# Redesigning a minibinder against a DUF551 domain

An exposed protein strand poses a mixed chemical problem. Its backbone offers hydrogen bonds, its nonpolar side chains invite burial, and the charged groups around it need either water or a partner. Such a site, on a DUF551 domain-containing protein from Dysosmobacter welbionis, was the target of a 66-residue minibinder. None of these binders was made or assayed; all structures and binding effects were computed.

Target sequence: MDRKEAVTILQEKRDLARMLEAAEKSADWAAKDRVDSSSLRASQHGRYADALDMAISALSPPNEWVSVEERLPPEHEPVLCIVNGKPKPNITLEEAYQLGSWNKADGWIIDEYLDWEDAVVLWWMPLPEPPGKEG

Starting binder: MSERGREAADDLREARRLFRRHIELGNPGLRIRAVGIEMKIPEPTPENIEAFDRAFDRAIEEYERQ

Predicted starting complex, target first:
């Protein structure tokens, strides 16, 4: 089971827990004296869902692909890109991973090859922090 | 060996380098078109990767004979 599949399973269980929490909170119990039991079960479902949210967050990468049509990165910040284009006249790449940066004056600057033809950046993602920074 | 054959062989070597790098990066969606030949990353099994490398070797050798 890969990480993405595990996250999907956890999300489904979290969503179910949230539904059960809401159902217990809204339950119309025939006797008033049983409202405390329903409130306790809602709290238990809520804590379970909260734990699943923490697990999902821990398993999810902090970075995700961002569409250039939705948002651009900070100027001059190196990012990982998904690019279509021609790094050389006789080579065409589709959905290639390339480092690059964006700025208002020049647009996208893609590393490695200075003379890309028809380069189009589709997605970008922030780079992870280097190891040892927290020490 | 002709100048065009050398350039084509060099471009194919560059395409192989990019192909290998993107397998290591885990980019299954990469498609490469090099010297008029379209290639996509196969399932990354050892057999498929080796077969792809041999296809590059054969194409490079053919252009180097020109």

In the starting model, the binder's first strand paired with the target's backbone at T92 and E94, while its first helix ran past the target's I91, L93, Y97 and E112. Below, residues numbered 80 or higher belong to the target, and all others to the binder. Each step was compared with the parent, the best design up to that point.

## 1. R21K

The binder's R21, on the first helix, formed a salt bridge with the target's E112. For binding to the target, R21K was predicted to be beneficial, and it entered the parent. Lysine kept the salt bridge. Its compact charged tip may have fitted better than arginine's broad one, but the contacts did not explain the gain.

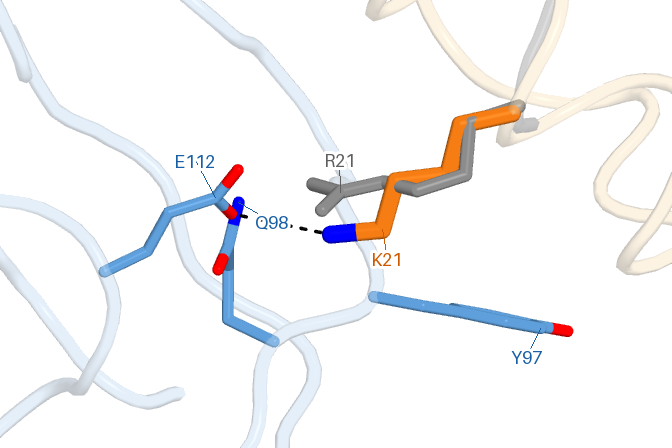
R21K beside the target's Y97, Q98 and E112, with the old side chain gray, the new one orange and target residues blue. The close-ups each come from a single predicted structure, whose polar contacts are dashed; only those that persist from model to model count as bonds in the text.

## 2. P42N

P42 lay in a binder loop, with no lasting target contact. With P42N, binding was expected to be comparable, so the parent stood. Asparagine also stayed clear of the target, which probably explains the indifference.

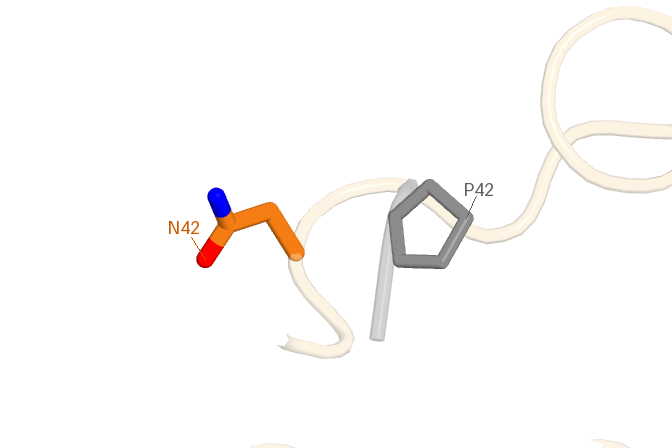
P42N, with the old binder laid onto the new pose and no target residue near enough to draw.

## 3. A15N/N27I

A15, on the first helix, grazed the target's I91. The loop residue N27 hydrogen-bonded to the backbone of E95 and leaned on Y97. Think of A15N/N27I as a large predicted downgrade to binding; it was discarded. No reliable bound arrangement emerged. Asparagine may have crowded position 15, and isoleucine cannot make a side-chain hydrogen bond, but the two effects could not be separated.

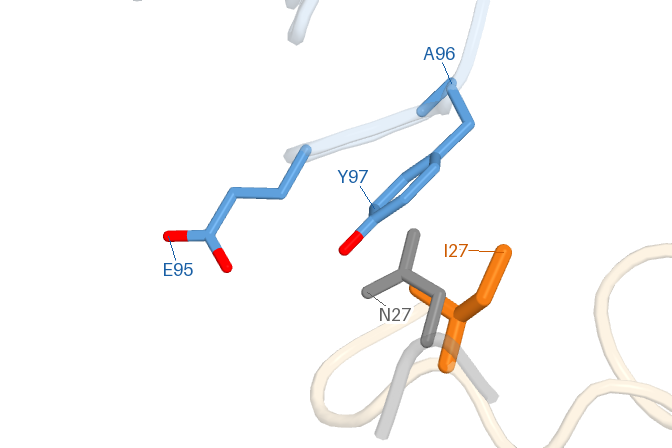
N27I with the target's E95, A96 and Y97.

## 4. H22N

H22, on the first helix, rested against the target's A96 and Y97 and hydrogen-bonded to the Y97 backbone. For binding, H22N was computed to be beneficial, and it joined R21K in the parent. Asparagine retained the hydrogen bond without the packing. A small amide could plausibly reach this backbone with less crowding than a ring.

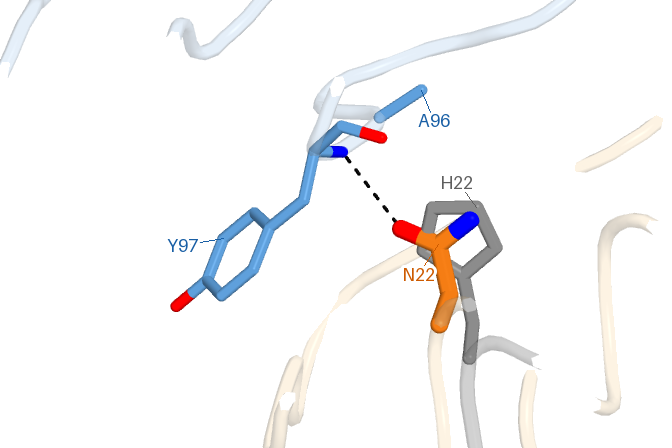
H22N with the target's A96 and Y97.

## 5. A15L

The binder's A15 only brushed the target's I91. With A15L, binding was expected to be far poorer, and alanine stayed. The complex could not be modelled with confidence. Leucine would seem a natural partner for isoleucine, so the likely trouble was lack of room, either at the interface or within the binder.

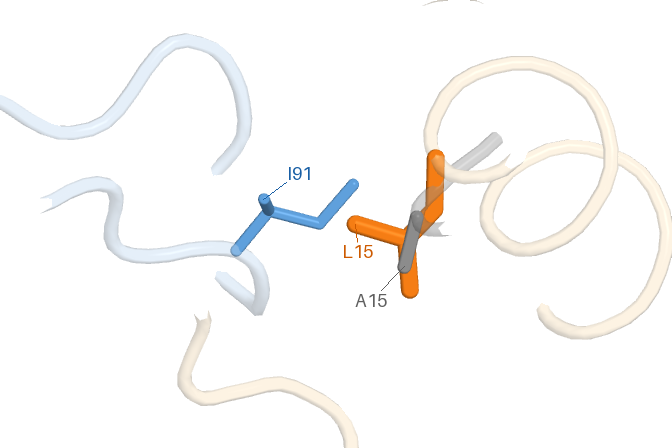
A15L beside the target's I91.

## 6. N22Q

N22 hydrogen-bonded to the backbone of the target's Y97. Think of N22Q as a predicted downgrade; it was not kept. Glutamine held the bond and pressed against A96 and Y97, much as histidine had. Meanwhile L18 shifted from L93 to I91, which A15 also contacted more closely. The extra methylene may have nudged the helix out of its preferred seat.

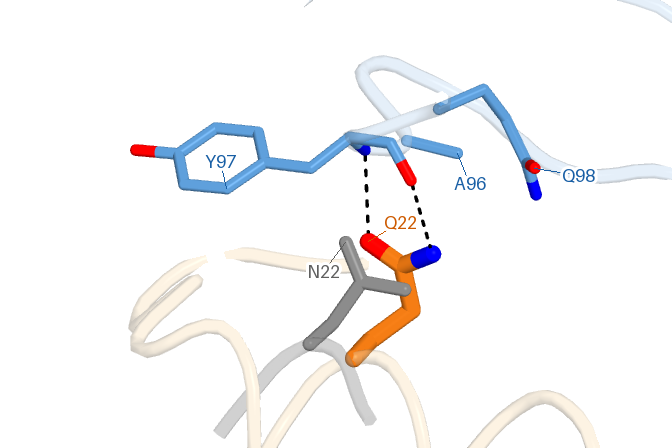
N22Q with the target's A96, Y97 and Q98.

## 7. E14D

E14, on the first helix, lay against the target's I91 and Y113 and hydrogen-bonded to Y113. For predicted binding, E14D was inconsequential, and the parent kept glutamate. The shorter aspartate gave up those contacts for a salt bridge with K88, while L30 reached L93. The gains apparently balanced the losses.

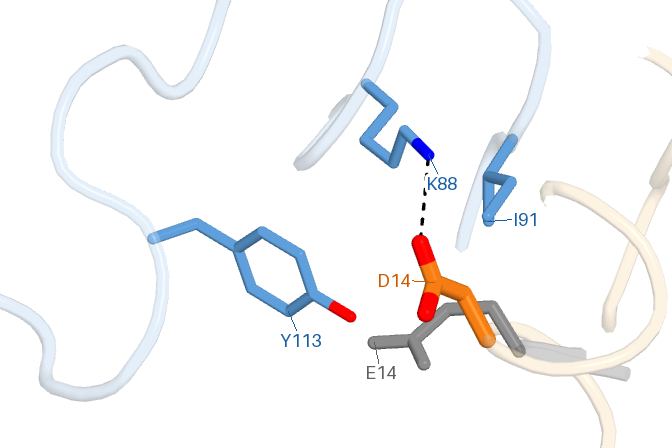
E14D among the target's K88, I91 and Y113.

## 8. R33I

R33, in the binder's first strand, made a backbone-to-backbone hydrogen bond with the target's T92. With R33I, binding was expected to be comparable, and the change was not adopted. The bond survived, and R31 settled against E94. Isoleucine suits strands, and an interaction made by the main chain presumably had little need of arginine's charge.

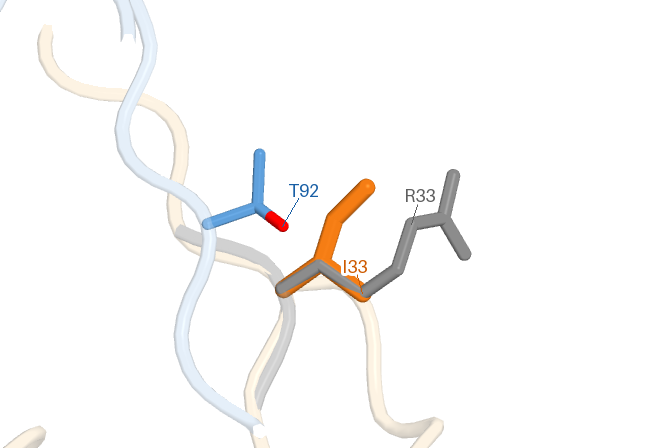
R33I beside the target's T92.

## 9. L30K/V35I

These loop residues flanked the binder's first strand: L30 covered the target's A96, and V35 hydrogen-bonded to N90, backbone to backbone. Think of L30K/V35I as a large downgrade in modelled binding; neither change was retained. I35 kept its bond and added packing with N90, and N22 touched Y97, but K30 left A96 for E95. Losing the nonpolar cover on A96 was a plausible cause, though the pair did not isolate it.

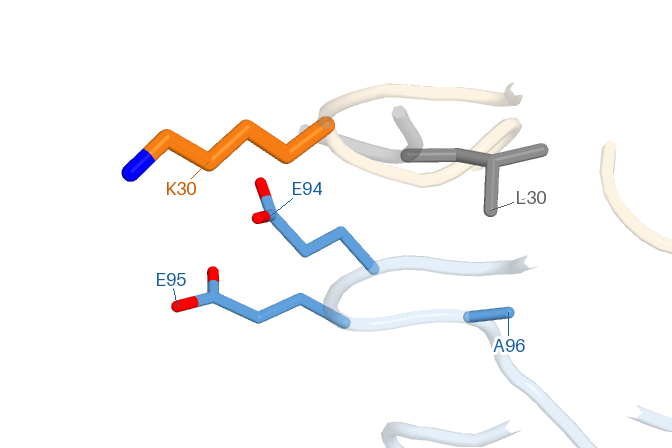
L30K with the target's E94, E95 and A96.

## 10. A15D/A34L

A15 made glancing contact with the target's I91, as did A34, in the first strand, with N90 and I91. For binding, A15D/A34L was predicted to be very harmful, and it was dropped. No trustworthy complex was obtained. Aspartate brought charge near a nonpolar side chain and leucine added bulk, so either could have contributed. Still, every replacement for A15 had been larger, consistent with a tight space.

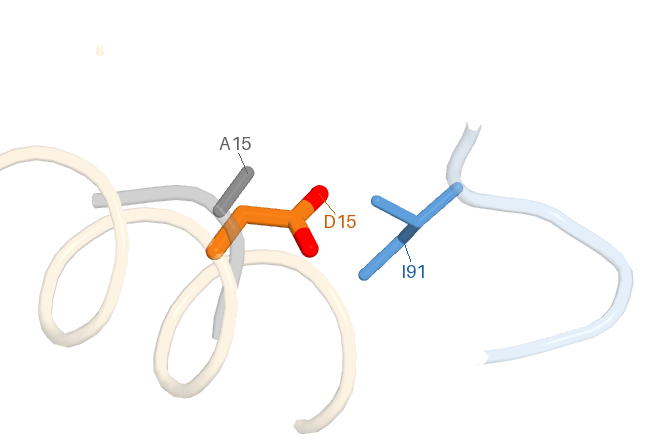
A15D beside the target's I91, with the variant laid onto the earlier design's pose.

## 11. A34V/R58E

A34 skimmed the target's N90 and I91, whereas R58, on the second helix, had no persistent target contact. With A34V/R58E, binding was expected to be better, and both changes entered the parent. V34 still touched only lightly, and E58 stayed away. D11 gained contact with I91, while V35 lost its backbone bond to N90. Valine may have steadied the strand, or glutamate improved the charge balance, but neither could be credited alone.

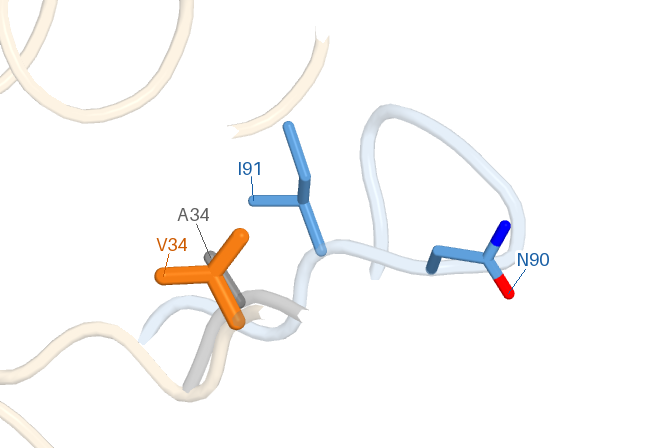
A34V with the target's N90 and I91.

## 12. I23V/K40S

Neither I23, on the first helix, nor K40, in the second strand, held a target contact. Think of I23V/K40S as a predicted downgrade; the parent was unchanged. The new residues also stayed off the target, yet the interface shifted. D11 left I91 and L18 left L93, while K21 closed on E112, N22 touched Y97 and V35 regained its bond to N90. The smaller side chains perhaps altered the binder's own packing.

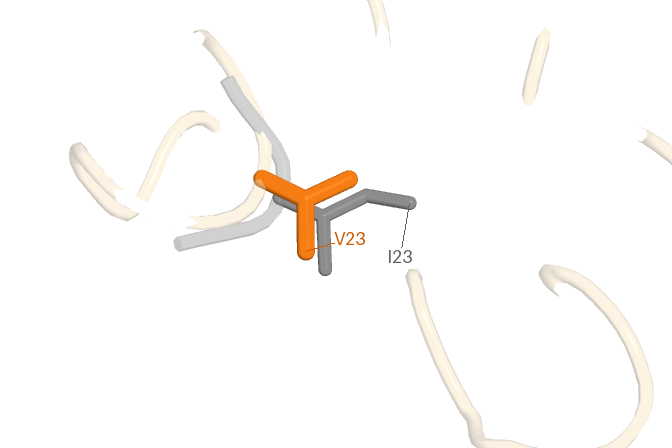
I23V, with no target residue near enough to draw.

## 13. R33P

R33 paired through its backbone with the target's T92. For binding, R33P was computed to be very harmful, and it was rejected. Proline touched T92 but made no hydrogen bond, and D11 and E14 lost their packing with I91 and Y113, respectively. Unlike isoleucine, proline lacks a backbone NH and distorts strands, which probably disrupted the pairing.

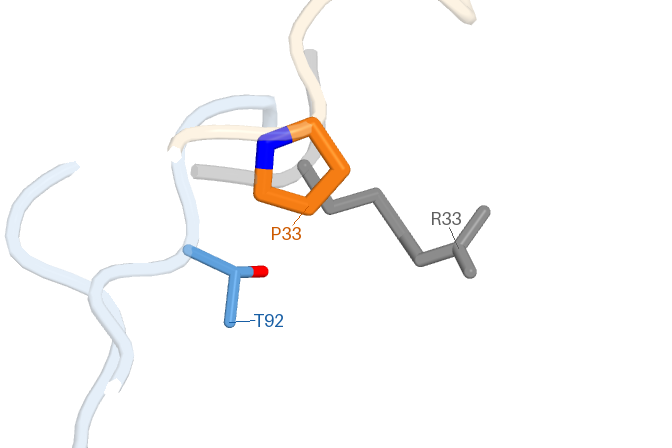
R33P beside the target's T92.

## 14. K21R/N22Q

In this parent, K21 formed a salt bridge with the target's E112 and a hydrogen bond with Q98, while N22 bonded to the Y97 backbone. With K21R/N22Q, binding was expected to be far poorer, so the parent stood. R21 held no stable contact, and Q22 kept the bond but again pressed on A96 and Y97. L18 and I32 met I91 as D11 left it, and E14 touched K88. Both residues had been disfavored separately, and their penalties may have compounded.

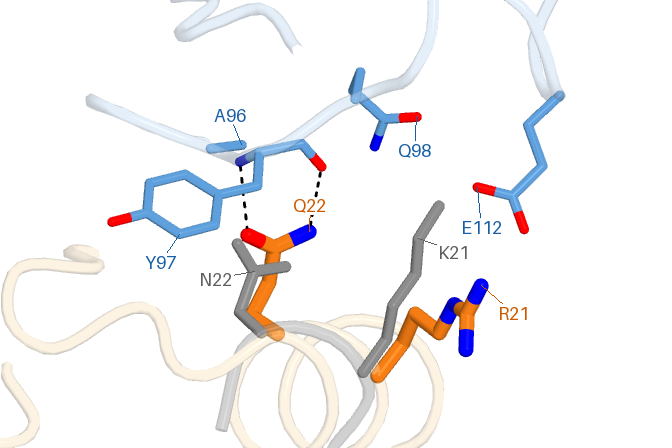
K21R/N22Q with the target's A96, Y97, Q98 and E112.

## 15. L30N

The binder's L30 sat against the target's A96. Think of L30N as a large predicted downgrade; leucine was retained. Asparagine lost touch with the target, and the contacts of D11 with I91 and L18 with L93 disappeared, as did the packing of E14 against Y113. New contacts of N22 with Y97 and L25 with L80 evidently did not compensate. Together with step 9, this suggested that position 30 served as a hydrophobic anchor.

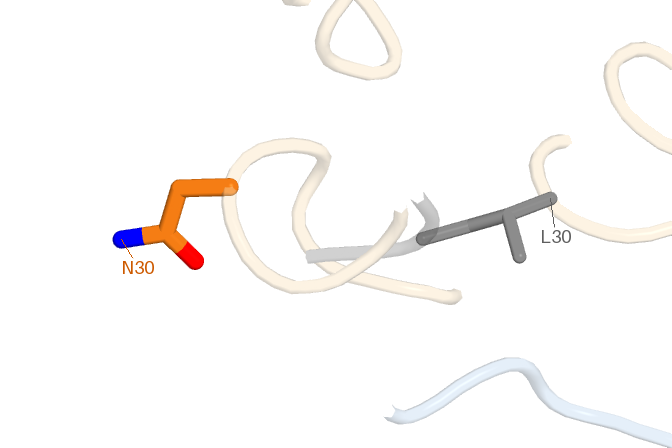
L30N, with the old binder laid onto the new pose and no target residue near enough to draw.

## 16. E14R

E14 lay across the target's I91 and Y113, hydrogen-bonding to the latter. For binding, E14R was predicted to be very harmful, and it was set aside. Arginine lay along K88 and I91. V35 recovered its bond to N90, but R17 lost both E112 and Y113, and K21 lost Q98. Since aspartate had been tolerated, a long, positive side chain between the target's K88 and the binder's R17 probably upset this polar network.

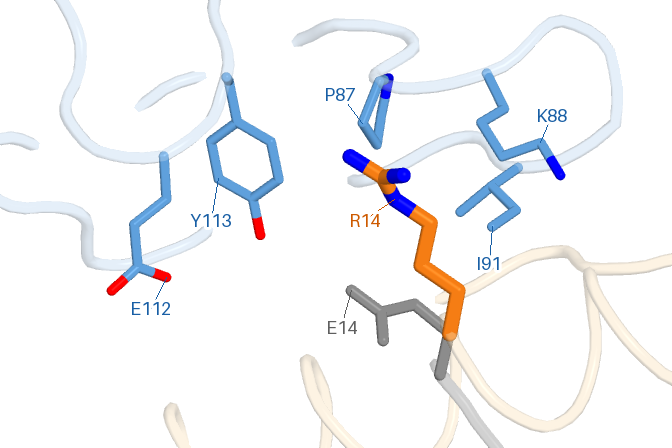
E14R among the target's P87, K88, I91, E112 and Y113.

## 17. E14D/G26R

E14 contacted the target's I91 and Y113, and G26, in the loop after the first helix, just reached Y97. With E14D/G26R, binding was expected to be far poorer, and neither change was kept. D14 again switched to a salt bridge with K88, and R26 merely grazed Y97. V35 regained N90, while D11 left I91. E14D had been neutral in an earlier parent, so suspicion fell on G26R: the turn may have needed backbone angles that favor glycine.

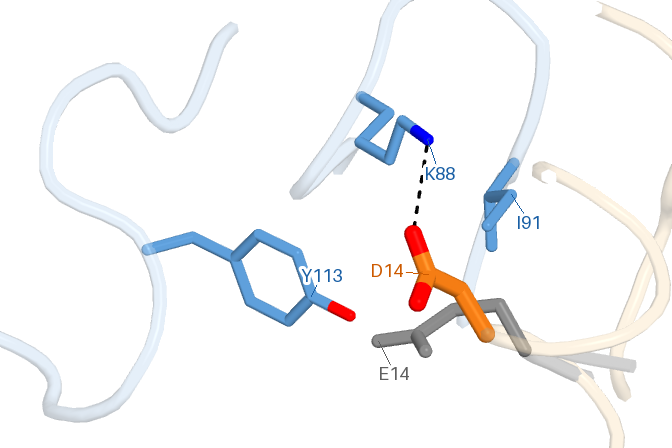
E14D with the target's K88, I91 and Y113.

## The best design and what the target favored

The best design came from step 11 and carried R21K, H22N, A34V and R58E. Its interface was modelled with confidence, and its predicted binding was far better than that of the starting binder.

Final binder: MSERGREAADDLREARRLFRKNIELGNPGLRIRVVGIEMKIPEPTPENIEAFDRAFDEAIEEYERQ

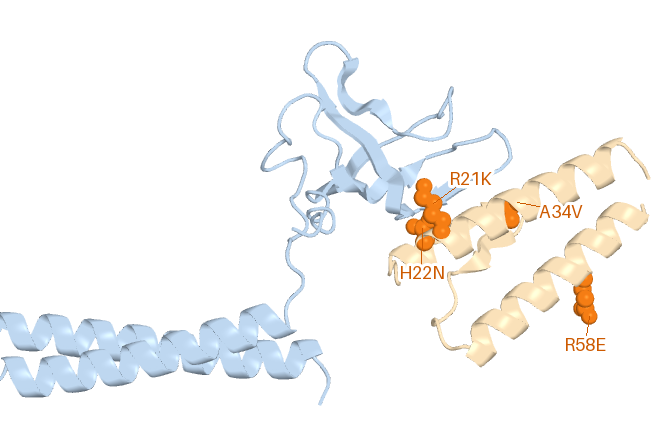
The whole final complex, with the target pale blue, the binder pale orange and side chains that differ from the start as orange spheres.

The predictions favored a binder strand whose backbone, at positions 31 and 33, paired with the target's E94 and T92. Position 33 accepted arginine or isoleucine, but not proline. Nonpolar side chains covered the surface alongside: L30 on A96, L18 and I32 on L93, and L25 on Y97. Of these, only L30 was varied, and leucine was preferred to polar replacements.

Along the helix, the models favored an acid at 14, lysine at 21 facing the target's E112 and Q98, and a short amide at 22 for the Y97 backbone. D11 and R17, never varied, supplied salt bridges to K88 and E112. V34 and E58 were favored only as a pair.

The predictions argued against bulk at 15, positive charge at 14 and longer side chains at 22. With less certainty, because the changes came in pairs, they also favored keeping G26, N27 and the binder's I23 and K40.